# A nanobody against TsaE, mutation by mutation

The target is TsaE from Pseudomonadota, a protein involved in making the tRNA modification threonylcarbamoyladenosine. Its site consists of a largely hydrophobic stretch of loop and strand, bordered by acidic residues.

Target sequence: MLTIGSTDAMQRLGQRLADAARPGDTIALSGDLGAGKSTLARMILNALGFAGEVPSPTFALILPYDPPEVRIPVIHADFYRLDGAMELEELGLDAGDPALLIAEWPERVGGLAGPDTLELRITGSDASERRIDAQPGHNWQARWQQIAGELS

Starting nanobody (VHH) sequence: AVQLQASGGGFVQPGGSLRLSCAASGFTSSNYITGWFRQAPGKEREFVSYITSRRNITYYEDSVKGRFTISRDNSKNTVYLQMNSLRAEDTATYYCAAMEVGSGDLDEFAYWGQGTQVTVSS

Predicted starting complex, target first:
């Protein structure tokens, strides 16, 4: 568990995640509405170089971003409107894609778990504090341990 | 400015098929989304489907999934909606719309074409 006490600390988390991410990885962000999933997703994209407005989609939007607007290919997906019946493959987002997948509401689709997936659950009860519970896949374990150590 | 022209509507019996076309021009970005919406008389406009310009990622509203297929022809800058197994409740004016990623108009399709009428009746 990692405690994030400020917007600046969340931004540092976003930067460290962007620095550690590799093409083909998944960062899965879960938590209630208002927990900070979209904020962290935006901070990761900004840290990868994206300067434009990052959508907070109403339509279960799946948006690709490519170099040079970001350093590595990214797919940002918000699965809020899905009901859990679909698999990632049915959306064209199967394993082996060379893009970093940043997924909000990962529980609404199957197939996200795996060795290249970092799962982050964001919870928070007051205005400035968030708690991050991580489940790193095998290939994320060392990277996450270093990120969490540097931020704690 | 982005300009969109929808066509291909018509009259069809239940169980029939139609193919709608949306010709597009004027995008300033290679990263955009084209979608279909529909509006029946006296009802609110509703989302039908979209396709992304990159990777051809598609998404469908539940009531049309499995019956409608959205696709792109890059050589003609045209998006198609193949509508199969049509039902009376599919009767509506169909609109194509677009959004450019990274613009200031987030979460909304900012560009809209003229509608094309689809009527499903025996």
């Amino acid at each position: 568990m990692l405690t994030i006490g400020s917007t600046d600390a969340m931004q540092r988390l976003g930067q460290r995640l962007a620095d550690a991410a590799r093409p083909g990885d998944t960062i899965a962000l879960s938590g209630d509405l208002g927990a900070g999933k979209s904020t962290l997703a935006r901070m990761i994209l900004n840290a990868l170089g994206f300067a434009g407005e990052v959508p907070s989609p109403t339509f279960a939007l799946i948006l690709p971003y490519d170099p040079p607007e970001v350093r590595i290919p990214v797919i940002h997906a918000d699965f809020y409107r899905l009901d859990g019946a679909m698999e990632l493959e049915e959306l064209g987002l199967d394993a082996g894609d060379p893009a970093l997948l940043i997924a909000e509401w990962p529980e609404r689709v199957g197939g996200l778990a795996g060795p290249d997936t970092l799962e982050l659950r964001i919870t928070g009860s007051d205005a400035s504090e968030r708690r991050i519970d991580a489940q790193p896949g095998h290939n994320w374990q060392a990277r996450w341990q270093q990120i969490a150590g540097e931020l704690s | 400015a982005v300009q969109l022209q929808a066509s291909g509507g018509g009259f069809v019996q239940p169980g029939g098929s139609l193919r709608l076309s949306c010709a597009a021009s004027g995008f300033t970005s290679s990263n955009y989304i084209t979608g279909w919406f529909r509006q029946a008389p006296g009802k609110e406009r509703e989302f039908v489907s979209y396709i992304t310009s990159r990777r051809n990622i598609t998404y469908y509203e539940d009531s049309v999934k499995g019956r409608f297929t959205i696709s792109r022809d890059n050589s003609k800058n045209t998006v198609y909606l193949q509508m199969n197994s049509l039902r009376a409740e599919d009767t509506a004016t169909y609109y194509c719309a677009a959004m450019e990623v990274g613009s200031g108009d987030l979460d909304e399709f900012a560009y809209w074409g003229q509608g094309t009428q689809v009527t499903v009746s025996s």

Numbering is sequential along each chain and follows no antibody scheme. Every structure and outcome here is a computed view of the interface, and none is a bench measurement. Each mutant is built on and compared with the running best, initially the starting design.

## The rim around target P64 and S56

The first mutant is N31I, in CDR1, where the asparagine hydrogen-bonds to the backbone of target P64. The change is predicted to be strongly damaging. The binder can no longer be placed with confidence, plausibly because an isoleucine side chain cannot make that bond.

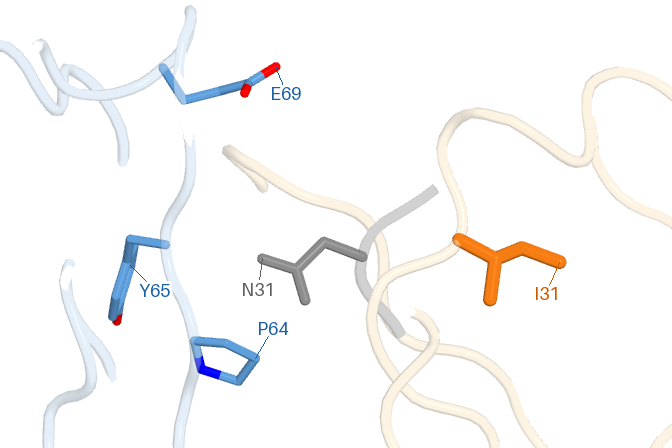
N31I beside target P64, Y65 and E69, with the old side chain gray, the new one orange and target residues blue. Only one of the repeated predictions is pictured each time, with dashes for its possible hydrogen bonds; some don't hold up in repeat predictions, and the text doesn't count them.

D107Y replaces a CDR3 aspartate that rests against target S56 and hydrogen-bonds to its backbone. This mutation is predicted to be damaging. No reliable complex emerges, and either the lost bond or the bulk of the ring could be responsible.

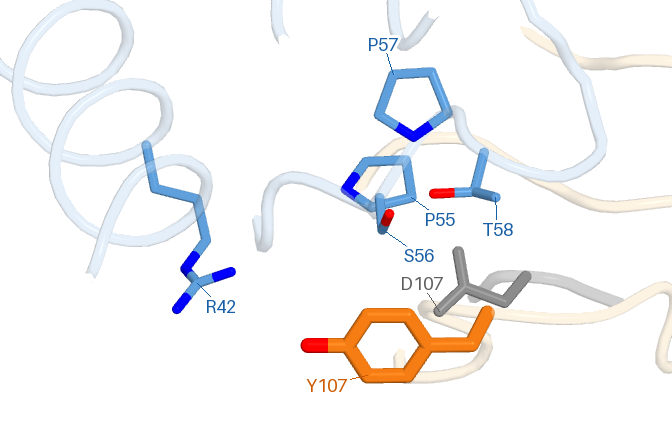
D107Y with target R42 and P55 through T58.

In CDR2, R54Y changes an arginine that touches target P64 and forms a salt bridge with E69. The prediction is that it is tolerated, with no gain, so it is not kept. The tyrosine lies against target P64, Y65, D66 and E69, while binder N31 gains a hydrogen bond to E69 and binder Y59 loses touch with target L82. The broader packing may offset the missing salt bridge.

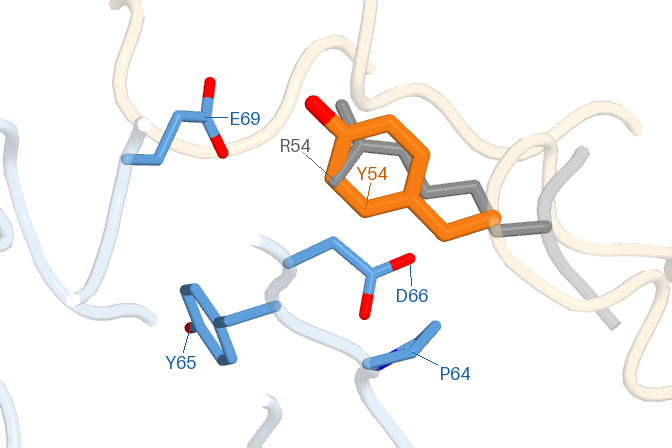
R54Y with target P64, Y65, D66 and E69.

## The target strand and its neighbors

Y50F/S103A/L106F spans two binder loops. Y50 in CDR2 hydrogen-bonds to the backbone of target A60 and I62; in CDR3, S103 has no lasting contact and L106 leans on target E53. Together the mutations are predicted to be severely damaging. The binding mode becomes uncertain. Loss of the tyrosine hydroxyl is the natural suspect, since it would leave target backbone groups unpaired, but the three effects cannot be separated.

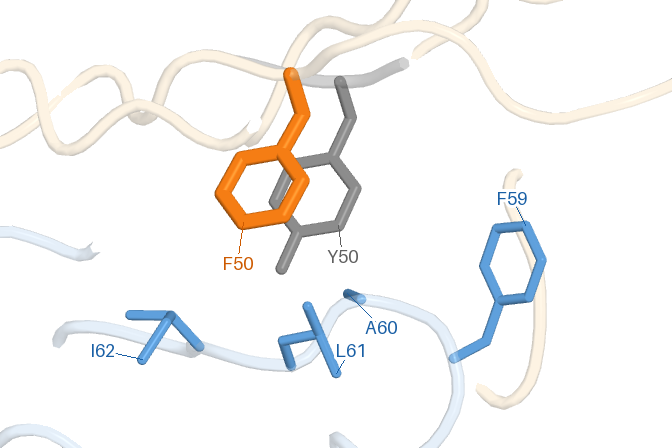
Y50F with target F59, A60, L61 and I62.

R55F puts an aromatic ring in place of a CDR2 arginine that lies along target P64 and I75 and pairs with D97. It is predicted to be strongly damaging. The complex has no dependable arrangement, which suggests that a hydrophobic ring cannot make up for the lost charge pair.

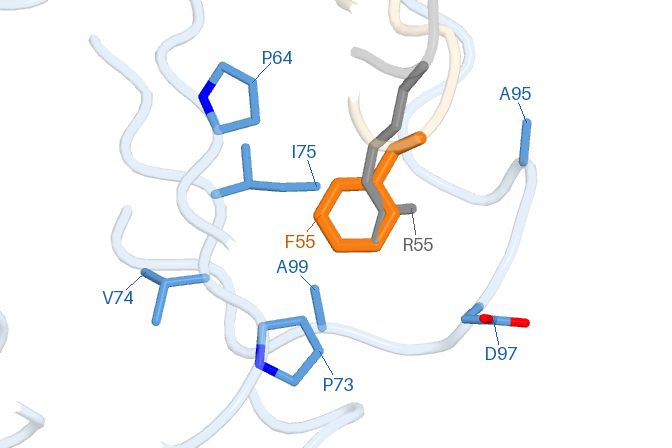
R55F with target residues including P64, I75 and D97.

R55Q offers the same target residues, P64, I75 and D97, a neutral, polar side chain. This too is predicted to be heavily damaging, and the binder again finds no clear placement. With both replacements failing, the position probably needs arginine's positive charge, its reach, or both.

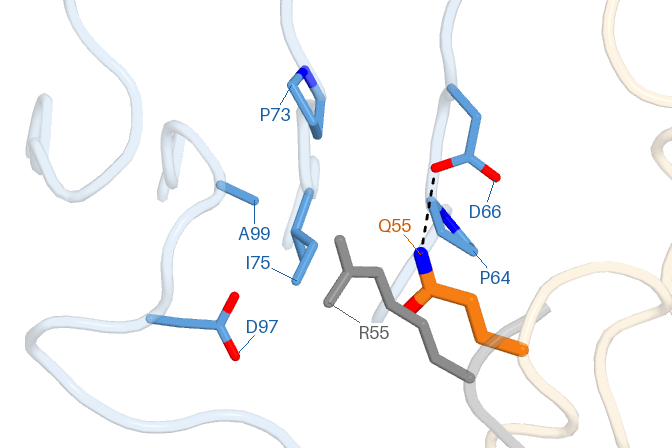
R55Q with target residues including P64, D66, I75 and D97.

V101L enlarges a CDR3 residue nestled against target L63 and Y65. The extra carbon is predicted to be damaging. No trustworthy contacts can be read from the mutant, but the compact, beta-branched valine may fit a space that the longer leucine does not.

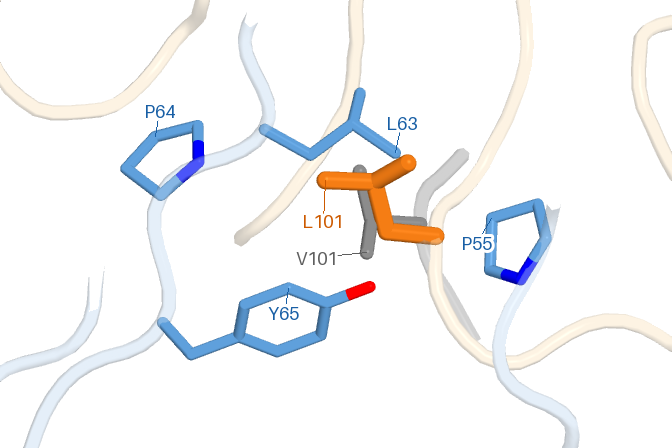
V101L with target P55, L63, P64 and Y65.

## CDR3 and the acidic edges

S103G removes the side chain of a CDR3 serine that makes no consistent contact with TsaE. It is predicted to be tolerated, and the running best is unchanged. The glycine only grazes target E53; binder N31 gains the bond to target E69, and binder Y59 leaves target L82. The serine side chain seems to contribute little.

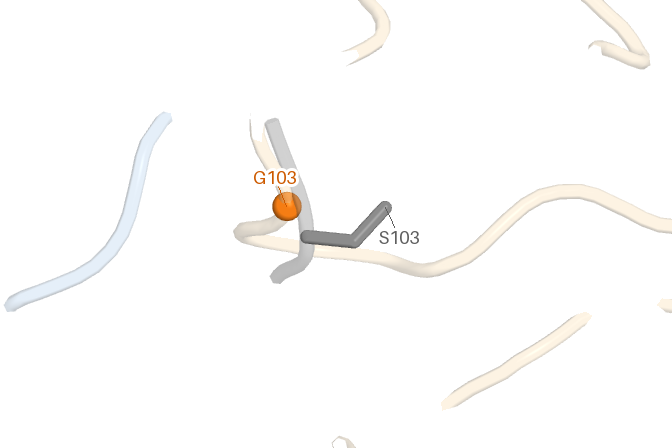
S103G, with no target residue near enough to draw.

R54K/L106V/E108D makes three conservative swaps. Binder R54 meets target P64 and E69, L106 meets target E53, and E108 in CDR3 has no regular partner. The set is predicted to be neutral and is not carried forward. K54 keeps P64 but loses the salt bridge, V106 still reaches E53, and D108 brushes target P57 and F59. Binder N31 again bonds to E69. As with R54Y, the salt bridge from position 54 appears dispensable.

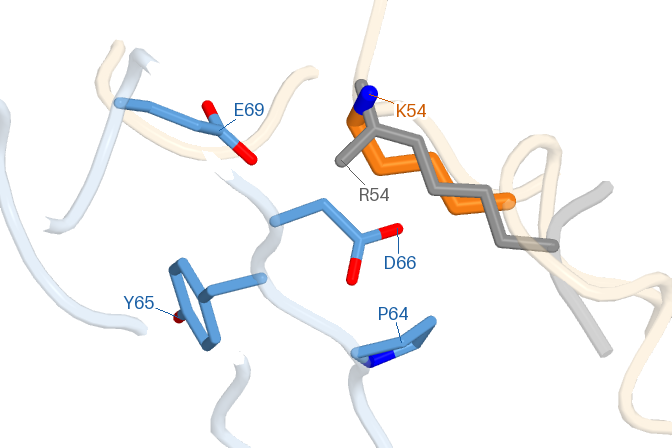
R54K with target P64, Y65, D66 and E69.

A110P alters an alanine near the end of CDR3 that has no persistent target contact. Proline here is predicted to be advantageous, and this mutant becomes the running best. The proline has no persistent contact either, so contacts do not explain the gain. Its ring may restrict the loop to a useful shape.

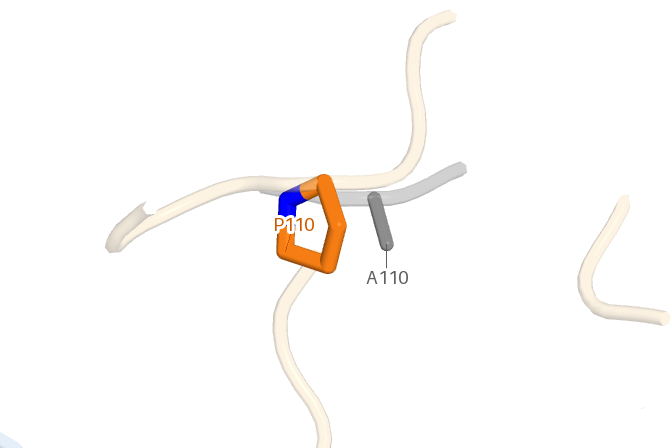
A110P, with no target residue within drawing distance.

T52V/G102I/G104A is built on the A110P design. T52 in CDR2 sits against target P64, while in CDR3, G102 skims target F50, G52 and E53, and G104 skims E53. The combination is predicted to be severely damaging, leaving no well-defined complex. The glycines may allow a close approach or backbone angles that larger residues resist, though the lost threonine hydroxyl could also matter.

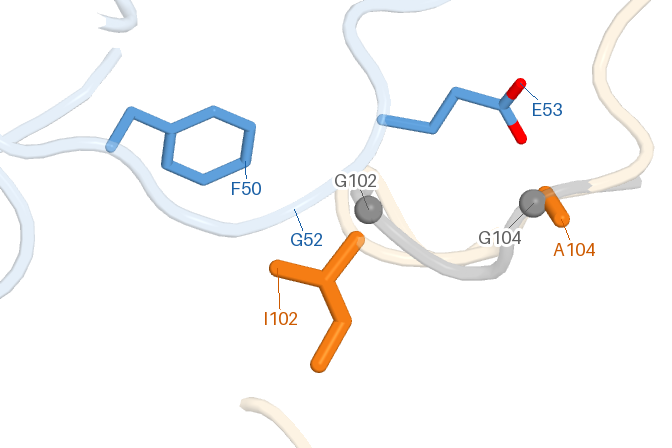
G102I and G104A with target F50, G52 and E53.

## The surface around target I62 and I75

I33V/R54I/I57F changes three binder residues facing the target strand. I33 in CDR1 touches target L63, R54 engages target P64 and E69, and I57 in CDR2 covers target I62 and P64. This mutant is predicted to be strongly advantageous, and all three mutations join A110P in the running best.

F57 keeps both isoleucine contacts and extends to target I75, G92 and L93. I54 lies against target P64 and D66, V33 only just reaches L63, and binder R55 comes off P64. Fuller coverage of a hydrophobic patch by the phenyl ring is a likely explanation, but no mutant isolates it.

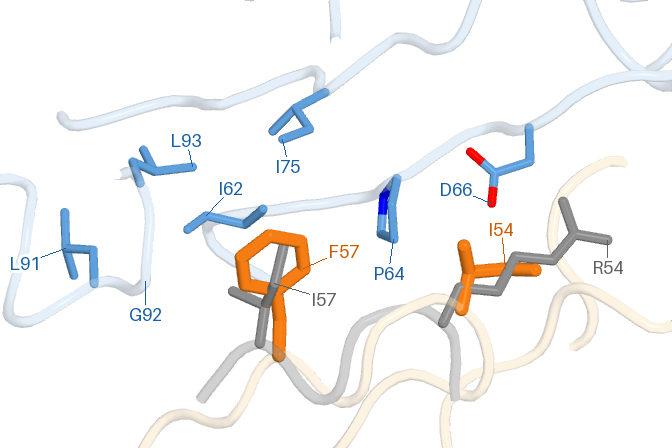
I57F and R54I with target I62, P64, D66, I75, L91, G92 and L93.

## The target loop around P55

M99K puts a charge on a CDR3 position where methionine rests on target P55. It is predicted to be strongly damaging. The binder loses its defined placement, perhaps because lysine must shed water to sit against a nonpolar proline that offers no countercharge.

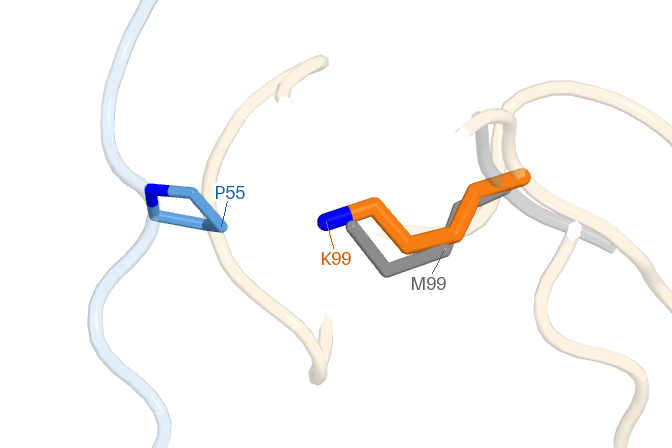
M99K laid onto the earlier design's pose, with target P55.

G102R replaces a glycine that, in the running best, makes a backbone-to-backbone hydrogen bond with target E53. Arginine is predicted to be damaging here. It forms a salt bridge with target E69, but the backbone bond is gone. An exposed charge pair may be poor compensation for the close approach that glycine permits.

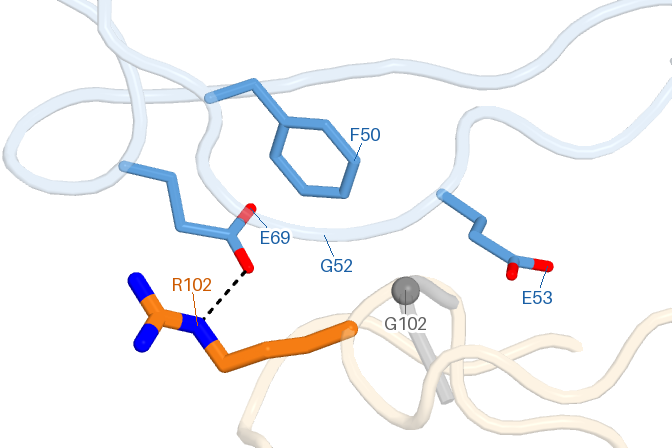
G102R with target F50, G52, E53 and E69.

D107W revisits the CDR3 aspartate, which by now has no stable contact with TsaE. The mutation is predicted to be damaging, even though the tryptophan spreads over target P57, T58, F59, A60 and L63. These added contacts do not explain the result. Since tyrosine also fares poorly here, a large ring may disturb how CDR3 settles, or the aspartate may help shape the loop.

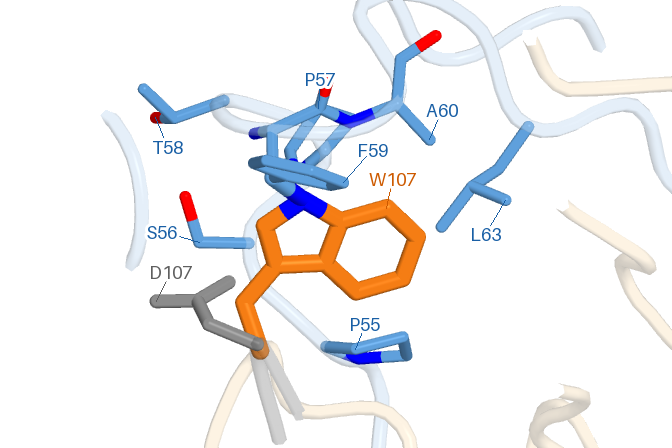
D107W with target P55 through A60 and L63.

## CDR1 behind the contact surface

T34I changes a CDR1 threonine with no sustained target contact. Isoleucine is predicted to be advantageous and is kept. It also stays off the target, so the gain has no direct explanation in contacts. This position usually points into a nanobody's core, where a more hydrophobic side chain could steady CDR1.

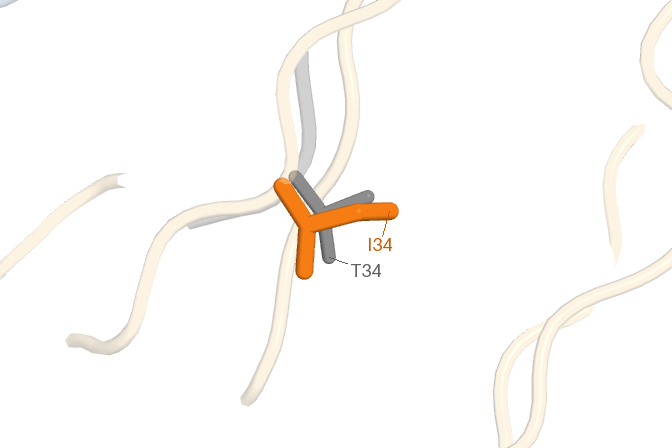
T34I, with no target residue close enough to show.

## The whole interface

The best design overall carries I33V/T34I/R54I/I57F/A110P. Relative to the start, the set is predicted to be strongly advantageous, and the interface is modelled with confidence.

Final sequence: AVQLQASGGGFVQPGGSLRLSCAASGFTSSNYVIGWFRQAPGKEREFVSYITSIRNFTYYEDSVKGRFTISRDNSKNTVYLQMNSLRAEDTATYYCAAMEVGSGDLDEFPYWGQGTQVTVSS

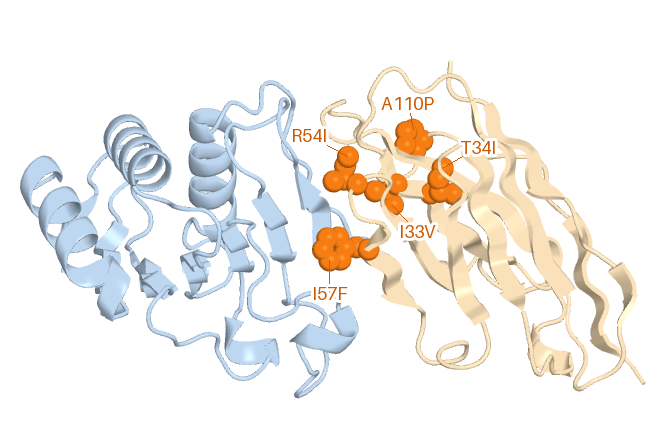
The final complex, with TsaE pale blue, the binder pale orange and side chains that differ from the start as orange spheres.

The predictions favor a binder that covers the hydrophobic center of the site with aromatic and aliphatic side chains. Binder F37, F47, Y50 and F109 gather around target F59. Binder T52, I54 and F57 surround target P64, with F57 reaching I75 and L93, while binder Y59 covers target L61 and L91. Over target P55, the preferred residues are nonpolar M99 and compact V101.

They also favor hydrogen bonds to the target backbone, made by the N31 amide, the Y50 hydroxyl, the G102 main chain and E108. Positive charge appears important at R55, which pairs with target D66 and D97, whereas position 54 can do without it. Framework K65 pairs with target E90, though no mutant tests this. Away from the contacts, proline at 110 and isoleucine at 34 are preferred.

The changes to avoid, by these predictions, are removing the polar groups that bond to the target backbone, neutralizing R55, placing lysine at 99, and adding bulk at 101, 102 or 107, even when the larger side chain gains contacts.